Nanobody design against translation initiation factor IF-1

The target was translation initiation factor IF-1 from Silvanigrellales: MSREDLLSVEGTVTNVFAGGKYSVSLKTGQTISAKISGRMRKFQISVIIGDKVTVGLSPYDVSHGLIISREKLSARGR

The starting nanobody, numbered sequentially along its chain, was: QVQLQESGGGLVQPGGSLRLSCAASGFISSISMIRWYRQAPGEEREFVAFIIPLLNLMNYADSVKGRFTISRDNGKNTLYLQMNSLKPEDTAVYFCVAFLRSKSKSWGQGTQVTVSS

Folding the sequences together gives this model.
């Protein structure tokens, strides 16, 4: 039986909601619901609208993601 | 409960094309991801490609990128694997596997693809 691997996808935070929930727009054009990882919360790393993030997804349930890292770049960063 | 049925396998010459189908029935709303695997005799199963339908996200093994394409038929609950520029090393039994929200998998029966002159 194959073990599932977490899938990593990149996206941009588009909304912030109460309860530590976020909307992330993926490069595919789709939007998913995500929460910040416990590791990022422990290290007091937060995200805001516009942040580029990496989201971990379970192959068994891709409707709820886990933001595992953040990349903050200037608007003109390349 | 989800049932998958593959079809479209067969014998083809090198450089040829085949289109495999993976038809899903049953509790299809529980499907999170569908993955194609292949297995040649005496070898372990090899990842080929996957699709996450909700996200319209596809990914392919390096060995098939540019040659294989996943597509879907809206309203028929069927996925296709278009296989072009086939090589002898593509010879295998091809399986589709559904990853379900229940944390289980449902396997198809497999369809044989043989690439030989």
């Amino acid at each position: 039986m194959s073990r599932e691997d977490l899938l990593s996808v990149e996206g941009t935070v588009t909304n912030v909601f109460a309860g530590g929930k976020y909307s992330v727009s993926l490069k595919t054009g789709q939007t998913i619901s995500a929460k910040i990882s416990g590791r990022m919360r422990k290290f007091q790393i937060s995200v805001i609208i516009g942040d580029k993030v990496t989201v971990g997804l379970s192959p068994y349930d891709v409707s709820h993601g886990l933001i595992i890292s953040r990349e903050k770049l200037s608007a003109r960063g390349r | 409960q989800v049932q998958l049925q593959e079809s479209g396998g067969g014998l083809v010459q090198p450089g040829g094309s085949l289109r495999l189908s993976c038809a899903a029935s049953g509790f299809i709303s529980s499907i999170s991801m569908i993955r194609w695997y292949r297995q040649a005799p005496g070898e372990e199963r090899e990842f080929v490609a996957f699709i996450i339908p909700l996200l319209n996200l596809m990914n392919y093994a390096d060995s098939v990128k540019g040659r294989f394409t996943i597509s879907r038929d809206n309203g028929k609950n069927t996925l296709y694997l278009q296989m072009n520029s086939l090589k002898p090393e593509d010879t295998a039994v091809y399986f589709c596997v559904a990853f379900l929200r229940s944390k289980s998998k449902s396997w198809g029966q497999g369809t044989q693809v043989t690439v030989s002159s």

All structures were computer models, and the effects on binding were predicted from those models rather than measured.

The first trial, F99P/L100Y/R101S in CDR3, was predicted to be strongly deleterious, and the starting design remained the parent sequence. The binder's F99 had rested against target P59 and Y60, L100 had grazed Y60, and R101 had formed a salt bridge with target D61. The variant could not be placed reliably on the target. Losing the ring or the charge, or constraining the backbone with proline, could each have contributed.

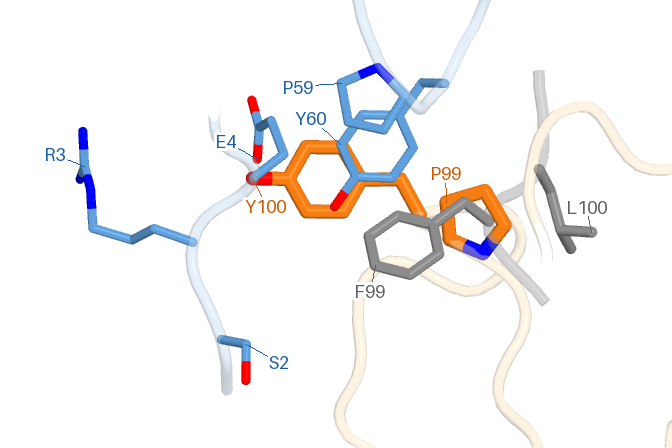
F99P and L100Y near target P59 and Y60, with the variant overlaid on the earlier pose, old side chains in gray, new ones in orange and target residues in blue. Only one of the repeated predictions is pictured each time, with dashes for its possible hydrogen bonds; the text follows the consensus of the predictions, so the two can differ.

With L55T/R101L/S104R, predicted affinity was lower, and no dependable binding mode emerged. In CDR2, L55 had lain against target I32 and V62, a nonpolar surface that a short, polar threonine would probably cover poorly. The variant also gave up the charge that paired R101 with target D61, while S104 had only brushed target Y60. The parent sequence stayed unchanged.

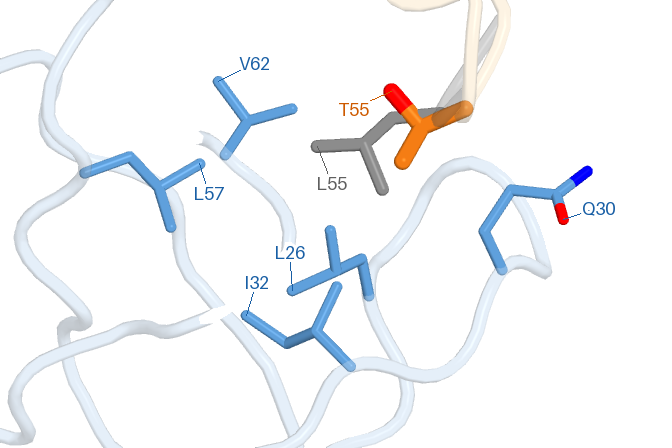
L55T overlaid on the earlier pose, near target L26, I32 and V62.

M33S/L55Y/K103M was predicted to bind much more tightly and became the parent sequence. Y55 kept the leucine's contacts with target I32 and V62, reached L26 and Q30, and hydrogen-bonded to the backbone of V62, while its own backbone bonded to T28 and Q30. Tyrosine plausibly suited this site by combining a broad ring with a polar tip. In CDR1, S33 gave up the methionine's contact with target L7 but stayed against P59 and bonded to its backbone. M103 lay against target Y60, as the lysine had. Elsewhere, the binder's R35 gained a hydrogen bond to the backbone of target D5, and its F50 and L57 reached target V9 and L26, respectively. No replacement was tested alone, so the gain belonged to the set.

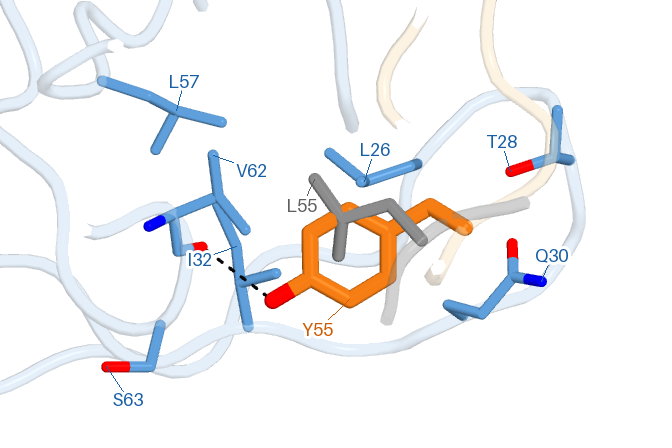
L55Y among target L26, T28, Q30, I32 and V62.

The next trial, Y55G/L57D, was computed to be highly unfavorable and was discarded. Glycine removed the ring that had covered target L26, Q30, I32 and V62, and aspartate put a charge where the binder's L57 had met target V9, L26 and T28. The modelled placement was unreliable, consistent with CDR2 needing its nonpolar surface here.

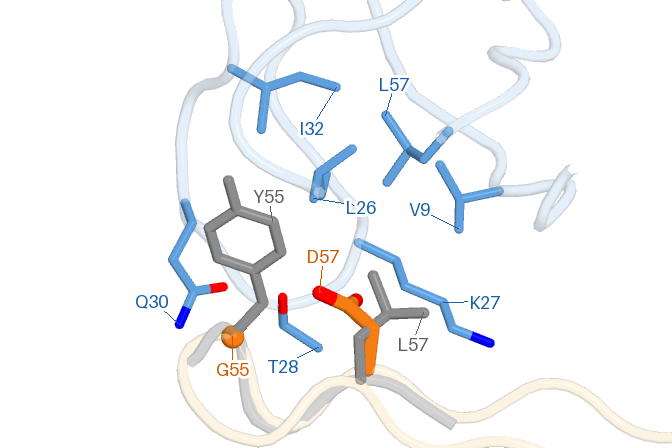
Y55G and L57D overlaid on the earlier pose, near target V9, L26, T28 and I32.

Predicted affinity was far lower for R35G/L57I/S104L, which was also dropped. G35 had no lasting contact in place of the arginine's bond to the backbone of target D5. I57 held on to target L26 but not V9 or T28, suggesting that shape mattered as well as hydrophobicity. L104 remained as peripheral to target Y60 as the serine had been. The binder's F50 also lost target V9, and a new contact between its L54 and target V62 evidently did not compensate.

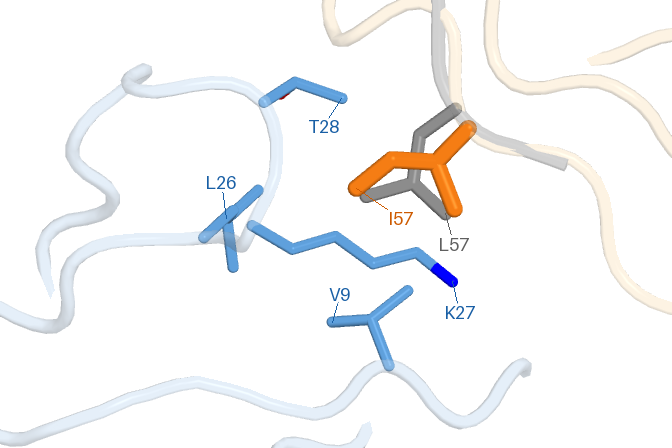
L57I beside target V9, L26, K27 and T28.

F99Y/M103L was predicted to be neutral, leaving the parent sequence in place. Y99 lay against target P59 and Y60 just as the phenylalanine had, and L103 took over the methionine's contact with Y60. Keeping an aromatic ring at one position and a nonpolar chain at the other apparently preserved what this patch needed.

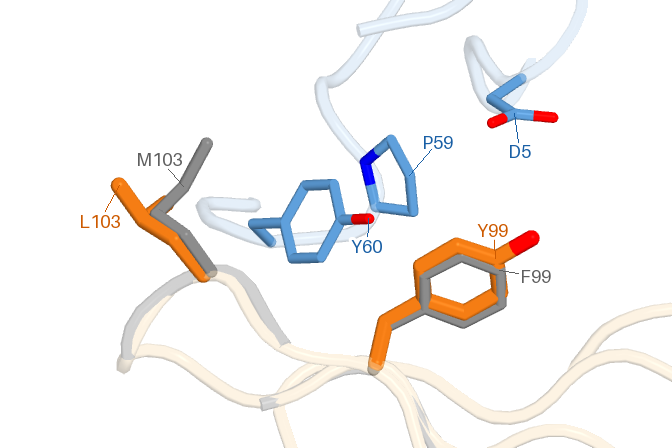
F99Y and M103L near target D5, P59 and Y60.

S33M/I52F/S104V was predicted to bind much more weakly and was not kept. Restoring methionine removed the hydroxyl of S33, which had bonded to the backbone of target P59, and phenylalanine added bulk where I52 had fitted against target L7 and V62. S104 had contributed little contact. Crowding was a possible cause, but the modelled arrangement was too uncertain to show it.

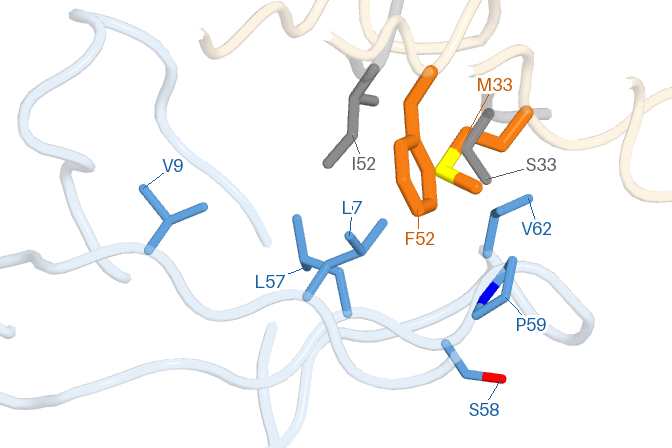
I52F and S33M near target L7, V9, P59 and V62.

A large deleterious effect was predicted for S33L/Y55T/L57A, so the parent sequence stood. L33 touched target L7, P59 and V62 but lacked the serine's hydrogen bond. T55 merely grazed target Q30, losing the tyrosine's packing and hydrogen bonds, and A57 retained only target T28. The binder's I52 also lost target L7. Although F99 gained contact with target D5 and K105 formed a salt bridge with it, these additions apparently could not offset the weakened CDR2 contacts.

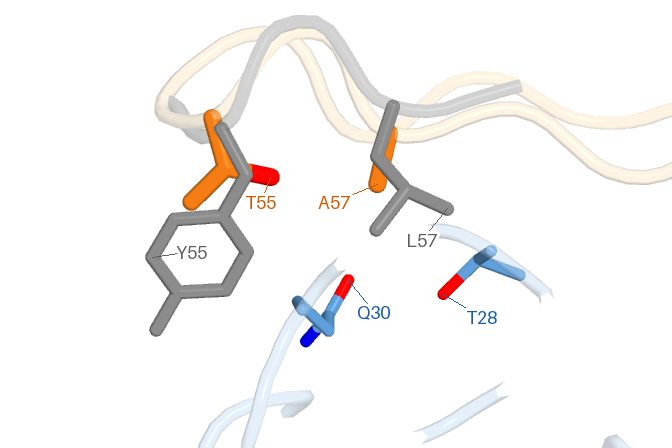
Y55T and L57A near target T28 and Q30, with the earlier binder overlaid on the new pose.

F99V/L100Y was computed to be very unfavorable and was set aside, with no trustworthy model of the complex. Valine offered much less surface to target P59 and Y60 than F99 had, while L100 had been only at the fringe of Y60. The tolerance of Y99 pointed to a need for a ring, but both unfavorable variants at position 99 so far had also carried L100Y, which left the cause open.

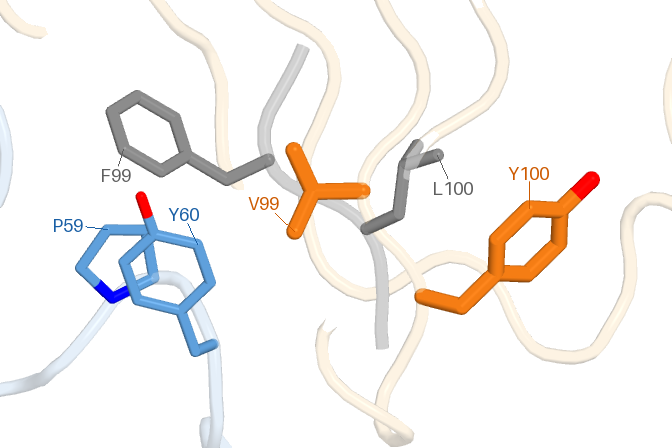
F99V and L100Y beside target P59 and Y60.

For R35K/L57Y, predicted affinity was higher, and both replacements entered the parent sequence. K35 preserved the arginine's hydrogen bond to the backbone of target D5. Y57 kept the leucine's contacts with target V9 and L26, exchanged T28 for K27, and added a hydrogen bond to the backbone of E10. The tyrosine seemed the likelier source of the gain, since it could both cover nonpolar side chains and bond to the edge of a strand, but the two effects were not separated.

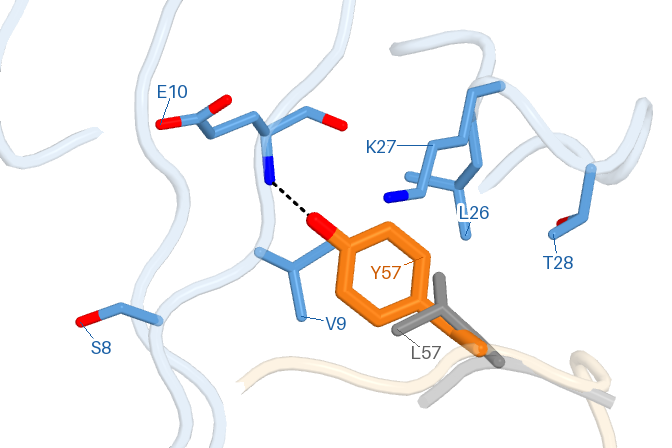
L57Y beside target V9, E10, L26 and K27.

On its own, F50M in CDR2 was predicted to weaken binding and was not adopted. F50 had spanned target L7 and V9, whereas methionine touched only L7. A broad, rigid ring probably bridged these strand residues better than a flexible chain could.

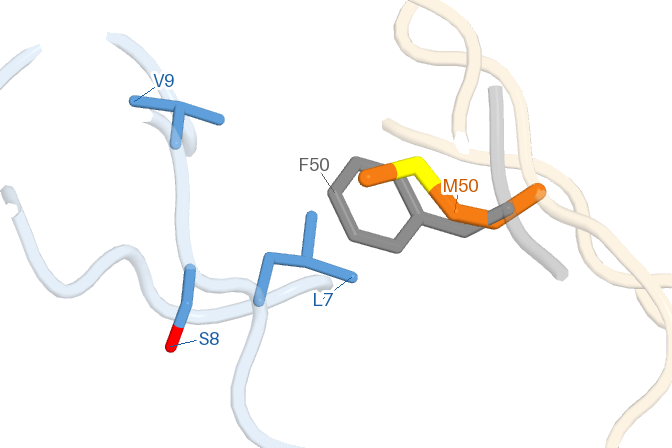
F50M beside target L7, S8 and V9.

I52L/M58L was likewise computed to be unfavorable and was dropped. I52 had sat firmly against target L7 and V62, but leucine made only glancing contact with target L7, V9, L57 and V62. L58 lost the methionine's faint contact with target K27, and the binder's L54 gained V62. The looser fit at position 52 suggested that isoleucine's branching suited this spot.

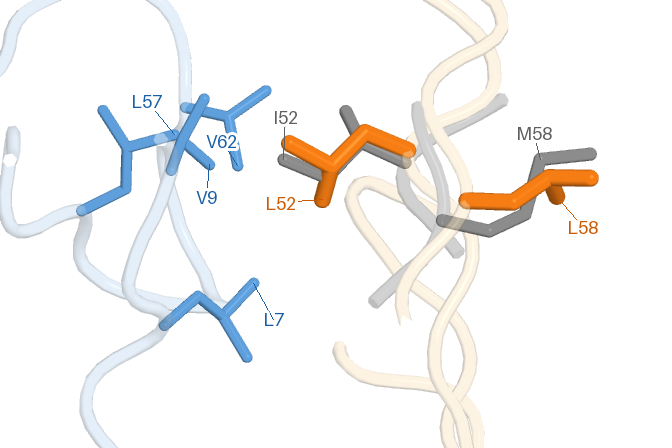
I52L and M58L, shown with target L7, V9, L57 and V62.

The trial of S33R/Y57N/K105W gave a much lower predicted affinity and left the parent sequence unchanged. Arginine put a long, charged chain where S33 had nestled against target P59. Asparagine removed the ring that had covered target V9, L26 and K27, and tryptophan replaced a CDR3 lysine that had lain against target Y60. Without a credible bound structure, these possible causes could not be ranked.

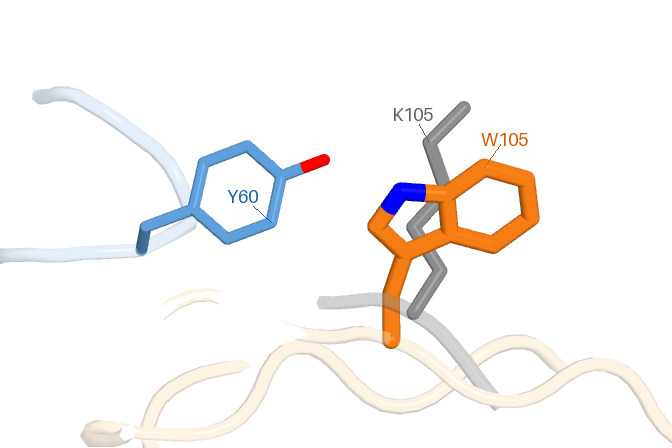
K105W overlaid on the earlier pose, beside target Y60.

M58E was predicted to be neutral and was not carried forward. The methionine had only skimmed target K27, and the glutamate formed no persistent contact, even with that lysine. Position 58 therefore appeared to contribute little, which made I52L the likelier cause of the earlier loss with I52L/M58L.

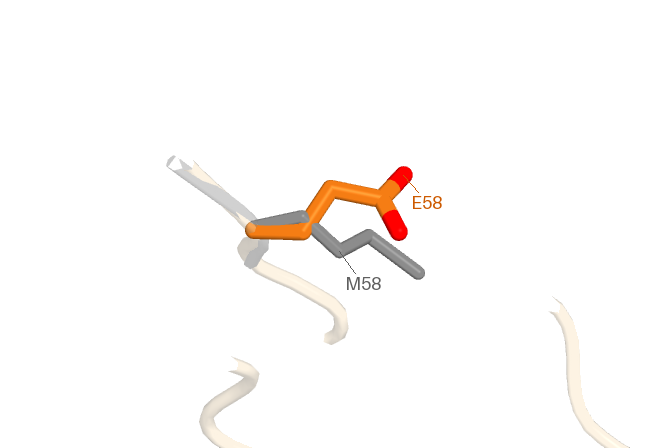
M58E, with no target residue close enough to be drawn.

F99M/K105W was predicted to be strongly deleterious and was discarded. Both original residues had pressed against target Y60, and F99 had also covered P59. The variant found no well-defined position on the target. This again fitted a preference for a ring at position 99, although K105W had appeared in another unfavorable variant and might itself have been responsible.

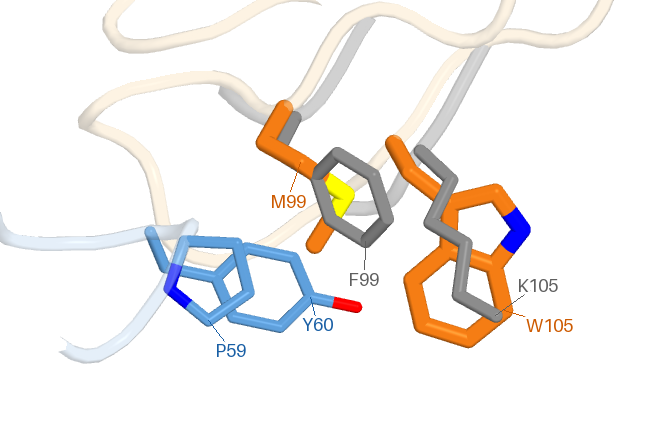
F99M and K105W overlaid on the earlier pose, near target P59 and Y60.

With N56L/Y57R, the nanobody was predicted to bind far more weakly, and the parent sequence was retained. N56 had been in only light contact with target T28, whereas Y57 had covered target V9, L26 and K27 and bonded to the backbone of E10. Arginine might have matched that partly nonpolar surface poorly, though no reliable placement was available to confirm this.

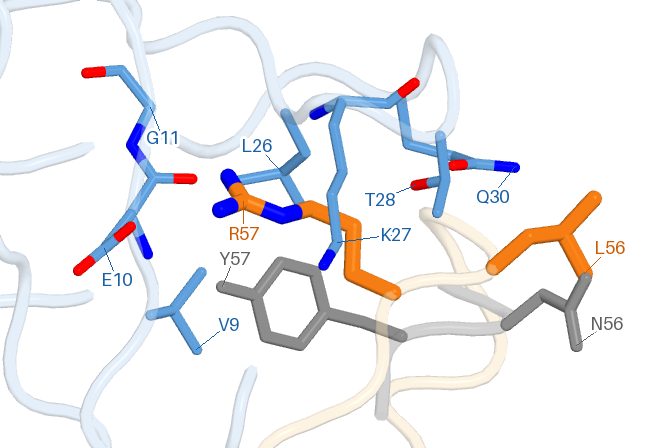
Y57R and N56L overlaid on the earlier pose, near target V9, E10, L26, K27 and T28.

F50L/M103A was computed to be unfavorable and was not kept. Like M50, L50 retained target L7 but lost V9, and A103 scarcely reached target Y60. The binder's S33 also lost its packing against target P59, and Y57 its bond to the E10 backbone. New contacts from the binder's S32 and L54 to target V62 did not make up the difference. The repeated loss of V9 supported a role for the ring of F50.

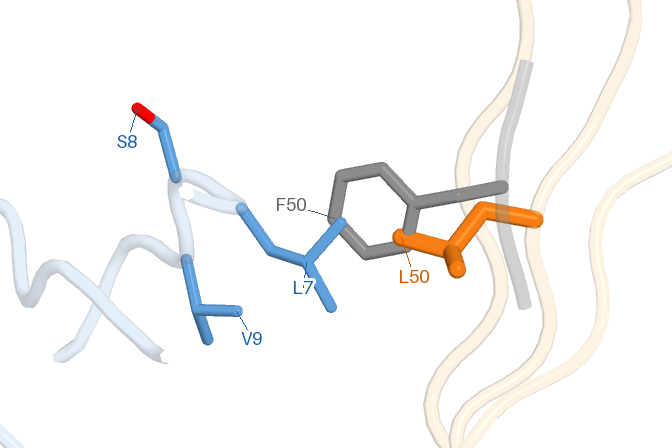
F50L beside target L7, S8 and V9.

The CDR1 replacement S32V was predicted to be beneficial and was carried forward. S32 had touched target Y60 and hydrogen-bonded to the backbone of P59 and Y60. Valine gave up those bonds but lay against P59, Y60 and V62, while the binder's K35 gained packing with target D5 and Y57 reached target T28. Nonpolar contact with this loop thus seemed to be worth more than the serine's hydrogen bonds.

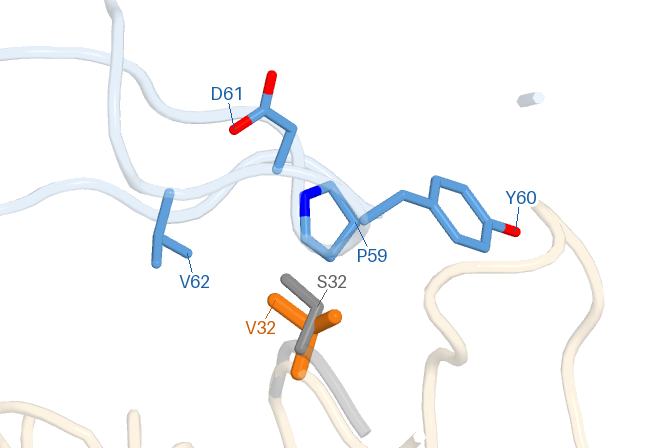
S32V against target P59, Y60, D61 and V62.

The best design overall carried S32V/M33S/R35K/L55Y/L57Y/K103M and was predicted to bind much more tightly than the starting nanobody, with a confidently modelled interface. Its sequence was: QVQLQESGGGLVQPGGSLRLSCAASGFISSIVSIKWYRQAPGEEREFVAFIIPLYNYMNYADSVKGRFTISRDNGKNTLYLQMNSLKPEDTAVYFCVAFLRSMSKSWGQGTQVTVSS

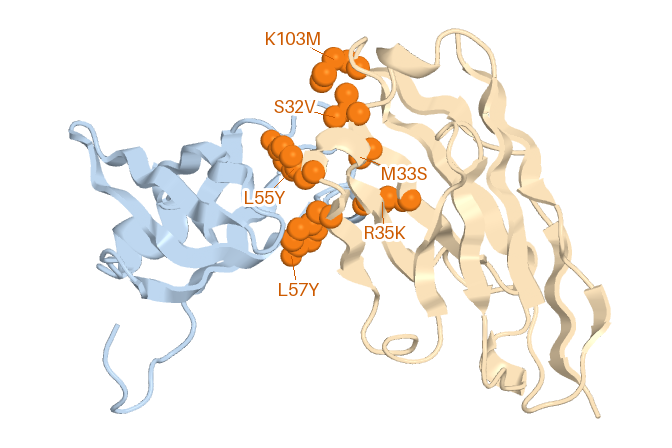
The final complex, with the target in pale blue, the binder in pale orange and the side chains that differ from the start as orange spheres.

Taken together, the predictions favored a binder that covered the target's nonpolar strand residues and its P59 to V62 loop while hydrogen-bonding to exposed backbone. In CDR2, they favored phenylalanine at 50 across target L7 and V9, isoleucine at 52 against L7 and V62, and tyrosines at 55 and 57 around L26, bonding to the backbone of V62 and E10. The target loop was best matched by valine at 32, a small hydrogen-bonding serine at 33, an aromatic ring at 99 and methionine or leucine at 103. At the acidic end of the site, the final model had the binder's K35 and framework Y37 bonding to the backbone around target E4 and D5, with salt bridges from framework R45 to E4 and from K105 to D5. Of these, Y37 and R45 were never varied.

The predictions disfavored aliphatic replacements for F50, and variants with small or charged residues at 55 or 57, bulk at 33, altered shape at 52, glycine at 35, no ring at 99 or tryptophan at 105. Position 58 appeared tolerant. Most of these preferences were inferred from combined replacements, and only those at 32, 50 and 58 were tested in isolation.